User: The target is vertebrate Gsk3b interacting protein, and the binder is a nanobody.

Target sequence: MTSQETSSEPHGSVEVEGEEWDADVKDMRCEAEAIINDVMFAVRSMRLSRRLPNADHVAYLNIETKEGARYCVQLSDTGLKIVAYSFDEVNEMLETKCHETIYSLLDSVSPAYRQAFGTALLHRLEALQQQQQEVDL

Starting nanobody: QLQLVESGGGLVQAGGSLRLSCTASGSTYFMGWFRQGPGKEREFVASIFWDSGFTYYADSVKGRFTISRDNAKNTLYLQMNSLKSEDTAVYYCAASSYTPSDEAVWGKGTRVTVSS

Backbone model:
């Protein structure tokens, strides 16, 4: 059996093509969607590429930072790396650092990501401080 | 939940130095120092993004305070030099993992008093 499918998705997911699905098998398309949800507050846009071949072992993310810089990022089981400084491209001559997480990648290349993080953090910290002062026993 | 323990506060003469420490109970992405002086709102002092090591300082402390870290101990330091009376405050450590809306935390604070 050359491919497997199945099952970390709500409807069993379905399907994505093909496969045995156990807790140890990652689907990079699913990982990409989780990543997008985690950091979308701090970038201008982030989406799976519709032109590059996403699969269970590799996915491509088009990222535009709030500074307006554009990246195509390859996600695989080895991590995340920039493969082009534009959307929907792979520059095979480009060699960039492979990051373990999207956070490390964005932290390294986007001052505006760090600023957006800081703004969200400050808002949360202020809410926690206010909540404690109200003494809601 | 992530917990923070600050230490190093105390009484110091103007022009003197202190080093504050903040130890986290686990891994963090953001750590920083805030302070609240008498009758004032809590204000930002300095921070570090753990992954890249980028640091940020409030203008009022640039050149006098230095933030640093010890990754093995999950500990953040604030070296405070050339202290002024207006630096008198309770200093709070703050930290967050990658999701700041959900995982931010304050420390309990450590008091710094700068006498003239």

Where is the site?

Expert: It is mostly helical. Target F117, L121, L122 and L125 form a hydrophobic patch, accompanied by Y103 and the charged D107, R114 and R124. Numbering runs sequentially along each chain, not by an antibody scheme. All structures and outcomes here are a model's predictions, not laboratory measurements.

User: What does the binder swap F54→S do?

Expert: F54 rests against target R114. The predicted effect is positive, making this variant the current lead. Serine keeps that contact and hydrogen-bonds to the backbone of target D107, while binder Y29 reaches target Y103 and binder F30 reaches target G118. A smaller side chain may let its neighbours settle in.

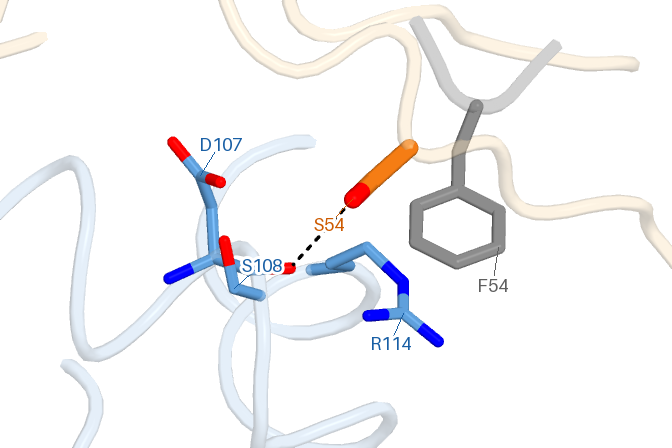
F54→S near target D107 and R114, with the old side chain gray, the new one orange and target residues blue. These views use one predicted model apiece and draw its polar contacts as dashes; the text goes by what most predictions agree on, which may be fewer bonds.

User: With S54 carried forward, what about A104→F?

Expert: A104 touches target L125. Predicted affinity is far lower than the current lead's. The ring meets target L121, R124 and L128, but binder F30 and F34 lose contacts, suggesting that its bulk shifts the interface.

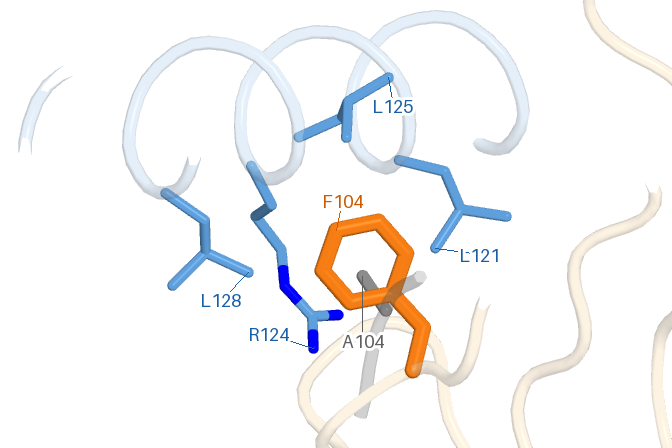
A104→F among target L121, R124, L125 and L128.

User: And F30→E with Y98→I?

Expert: F30 covers target F117, G118 and L121, and Y98 meets target Y103. This variant is far inferior by the score and cannot be placed confidently. Charge on the hydrophobic patch is a plausible cause, though neither swap is isolated.

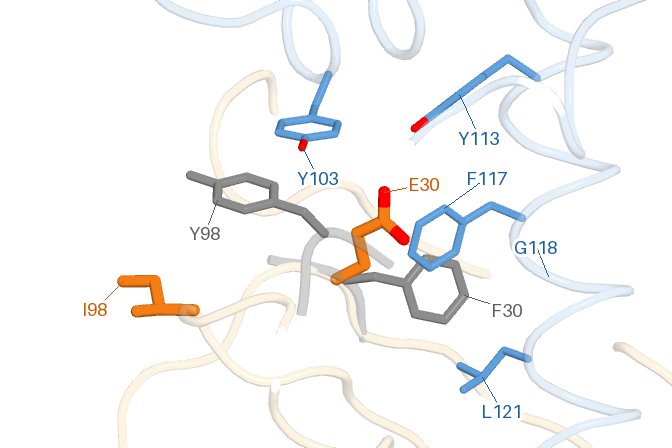
F30→E and Y98→I, overlaid on the earlier pose near target Y103, F117 and L121.

User: How does F49→K fare?

Expert: F49 lies against target D107, R114 and F117. The predicted effect is strongly negative, with no reliable binding arrangement. Lysine probably sacrifices aromatic packing while bringing positive charge near that arginine.

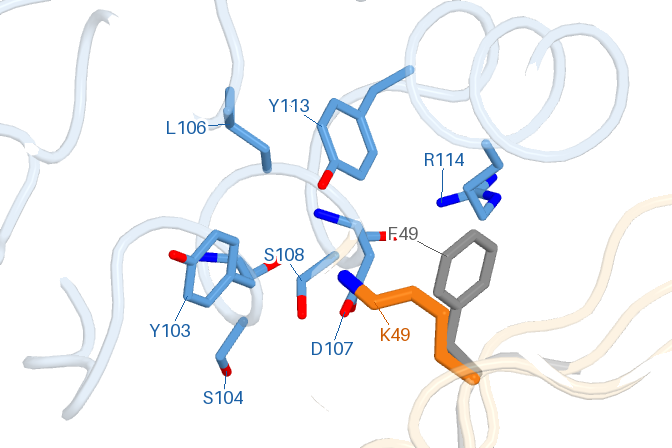
F49→K, overlaid on the earlier pose near target D107, Y113 and R114.

User: What about S101→Q?

Expert: S101 hydrogen-bonds through its backbone to target R124. Predicted affinity is about the same, so the current lead stays. Glutamine keeps the bond, which presumably needs no particular side chain.

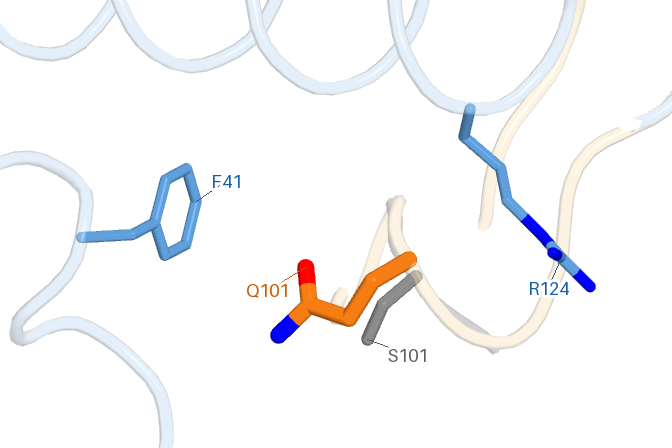
S101→Q beside target F41 and R124.

User: And F30→L together with S54→E?

Expert: F30 contacts target F117, G118 and L121, while S54 engages target D107 and R114. Predicted affinity is much lower, and the binder's position is uncertain. Leucine may cover the patch poorly, or glutamate may repel target D107.

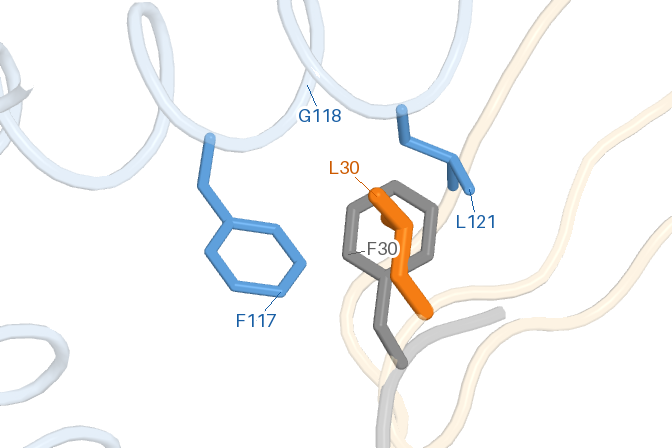
F30→L beside target F117, G118 and L121.

User: What happens with S54→W?

Expert: S54 bonds to the backbone of target D107 and touches R114. By the score, tryptophan is far inferior. Both interactions survive, but binder F30 loses target G118, and binder F34 loses target L121 and L122. Bulk here seems to disturb packing elsewhere.

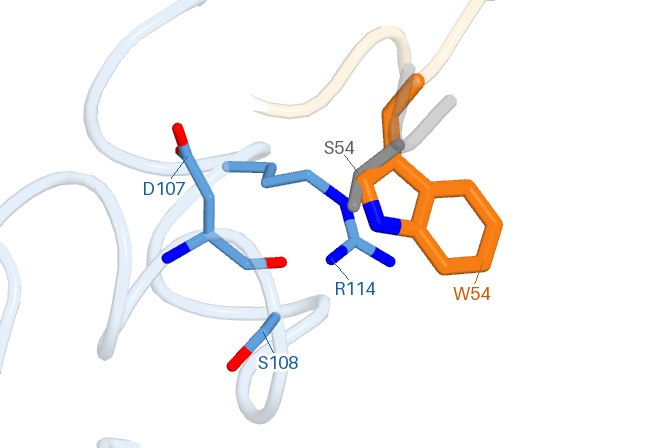
S54→W near target D107, S108 and R114.

User: And S54→I?

Expert: This replaces the same serine beside target D107 and R114, and the predicted effect is strongly negative. Isoleucine touches the arginine but loses the hydrogen bond, and binder F30 again leaves target G118. Since tryptophan keeps the bond and also fares poorly, size is the likelier shared problem.

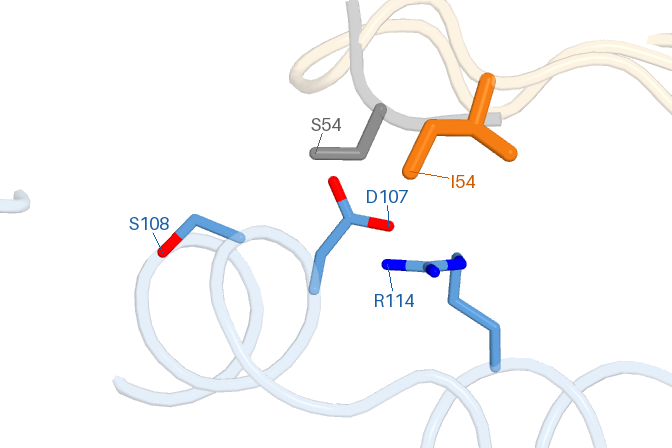
S54→I near target D107, S108 and R114.

User: What does S101→H change?

Expert: S101 contributes its backbone bond to target R124. The predicted effect is neutral, and the swap is not kept. Histidine retains the bond and adds contacts with target F41 and A120, without evident benefit.

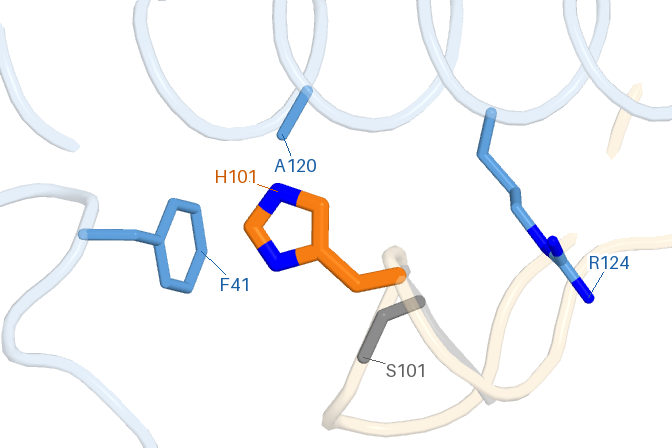
S101→H beside target F41, A120 and R124.

User: How about T99→L?

Expert: T99 only grazes target D38. The variant is about level by the score, so threonine stays. Leucine makes fuller contact, but a hydrophobic group probably gains little against aspartate.

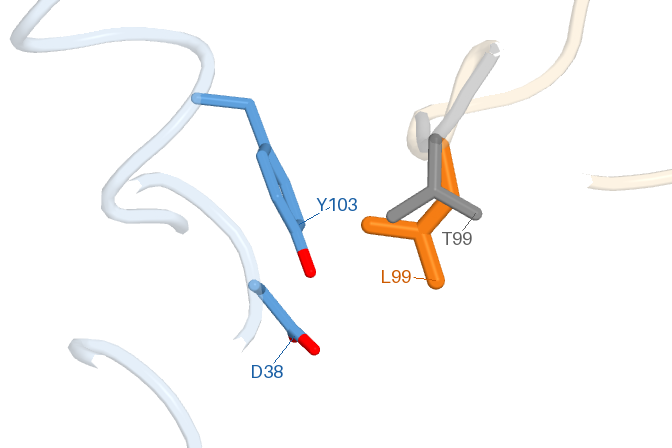
T99→L near target D38 and Y103.

User: And P100→L?

Expert: P100 nestles among target F41, F117, A120 and L121. Predicted affinity is lower. Leucine reaches the same residues, while binder S101 loses its bond to target R124. Proline's rigidity may help shape this loop.

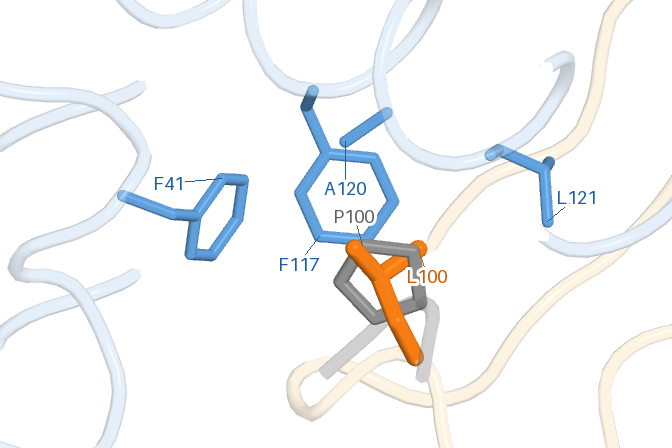
P100→L among target F41, F117, A120 and L121.

User: What comes of F49→W?

Expert: F49 spans target D107, R114 and F117. The swap has a large negative predicted effect. Of those partners, tryptophan keeps only F117, and binder Y29 loses its hydrogen bonds to target Y103 and D107. An aromatic ring apparently must also be the right size.

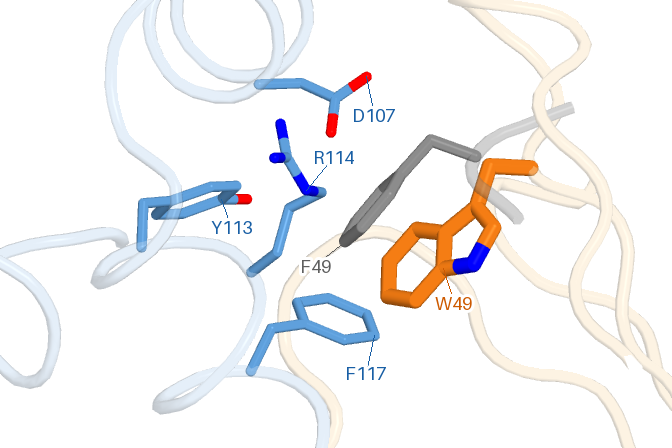
F49→W near target D107, R114 and F117.

User: What about S96→L with S97→D?

Expert: S96 sits against target F117 and L121, and S97 just brushes F117. The pair is far inferior by the score, with no dependable placement. Crowding or charge near the hydrophobic patch could be responsible.

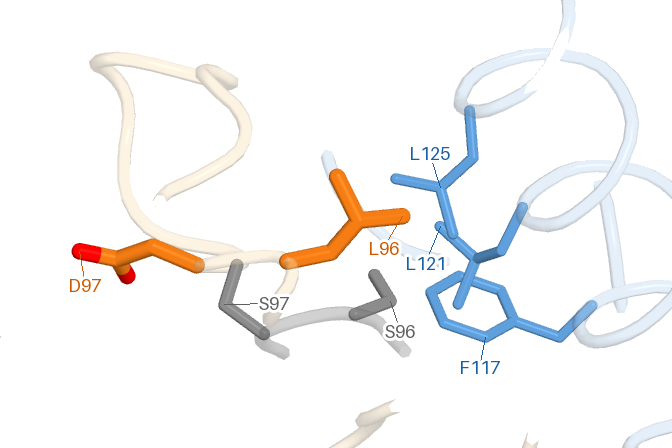
S96→L and S97→D near target F117, L121 and L125.

User: And F49→D with A95→F?

Expert: F49 contacts target D107, R114 and F117, whereas A95 scarcely reaches target L121. Predicted affinity is far lower, and no convincing complex emerges. Trading a ring for an acid near target D107 may hurt, but so may the bulk at binder position 95.

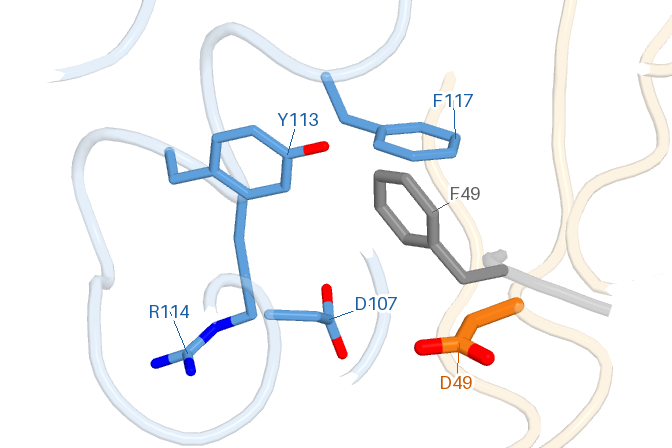
F49→D near target D107, R114 and F117.

User: How does Y98→D do?

Expert: Y98 leans on target Y103. The predicted effect is strongly negative, leaving the binding geometry unresolved. A short, charged side chain probably cannot replace the packing between rings.

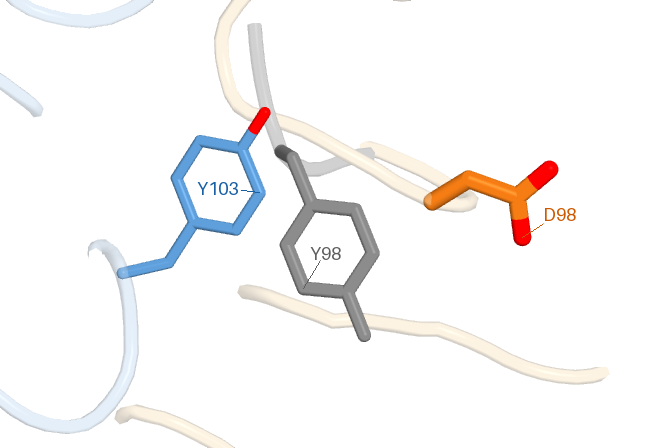
Y98→D, overlaid on the earlier pose beside target Y103.

User: What about F49→K with A94→V?

Expert: F49 meets target D107, R114 and F117, and A94 lightly touches target L121 and L125. Predicted affinity is much lower, without a trustworthy pose. F49→K does this alone, so valine shows no sign of compensating.

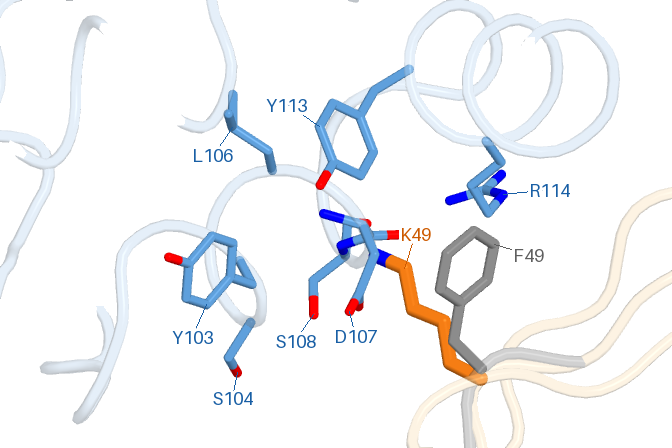
F49→K, overlaid on the earlier pose near target D107, Y113 and R114.

User: And S54→R with S97→D?

Expert: S54 engages target D107 and R114, while S97 skims target F117. This variant is inferior by the score. Arginine forms a salt bridge with target D107 and touches S108 and R114, while aspartate stays marginal. Binder Y29 loses its hydrogen bonds to target Y103 and D107. Bulk and repulsion from target R114 may outweigh the bridge, though the swaps' effects cannot be separated.

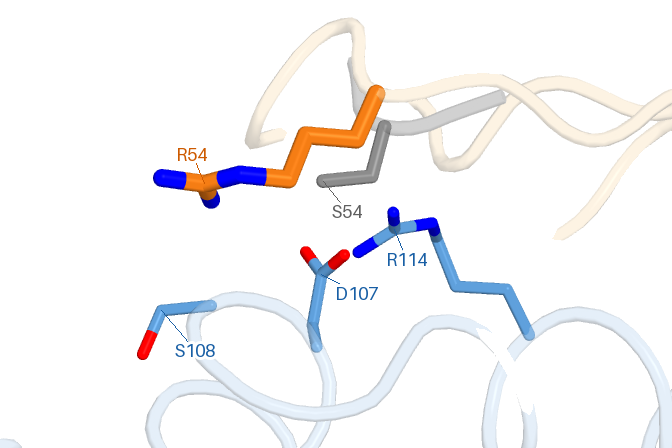
S54→R near target D107, S108 and R114.

User: What about Y98→F with A104→P?

Expert: Y98 contacts target Y103, and A104 contacts target L125. Predicted affinity is higher, and this becomes the current lead. Both contacts persist, proline adds target R124, and binder W106 gains target L122, although binder F34, S96 and S101 lose interactions. Phenylalanine may preserve the useful ring while proline stiffens the loop, but neither can be credited alone.

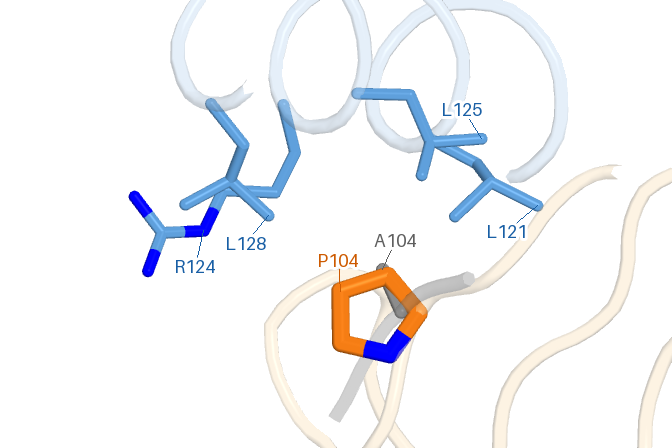
A104→P among target L121, R124, L125 and L128.

User: Which design is best overall?

Expert: The one carrying F54→S, Y98→F and A104→P. It is far superior to the start by the score, with a confidently predicted interface.

Its sequence: QLQLVESGGGLVQAGGSLRLSCTASGSTYFMGWFRQGPGKEREFVASIFWDSGSTYYADSVKGRFTISRDNAKNTLYLQMNSLKSEDTAVYYCAASSFTPSDEPVWGKGTRVTVSS

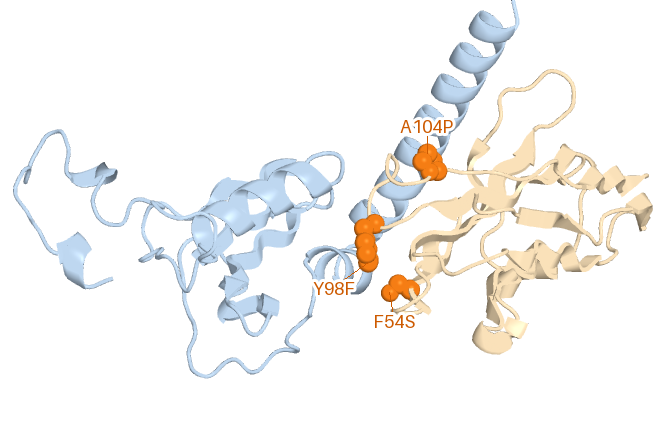
The final complex, with the target pale blue, the binder pale orange and side chains differing from the start as orange spheres.

User: What does this target want from a binder?

Expert: The predictions favor hydrophobic cover for target F117, L121, L122 and L125, supplied by binder F30, F34, P100 and W106. Beside that patch, binder Y29, S52 and S54 hydrogen-bond to target D107.

On the binder, they favor phenylalanine at 49, a small serine at 54, an aromatic ring at 98, proline at 100 and a compact residue at 104. Positions 99 and 101 tolerate the swaps tried, without gain. The predictions argue against bulk at 54 or 104, tryptophan at 49, and charges in place of the interface's aromatic rings.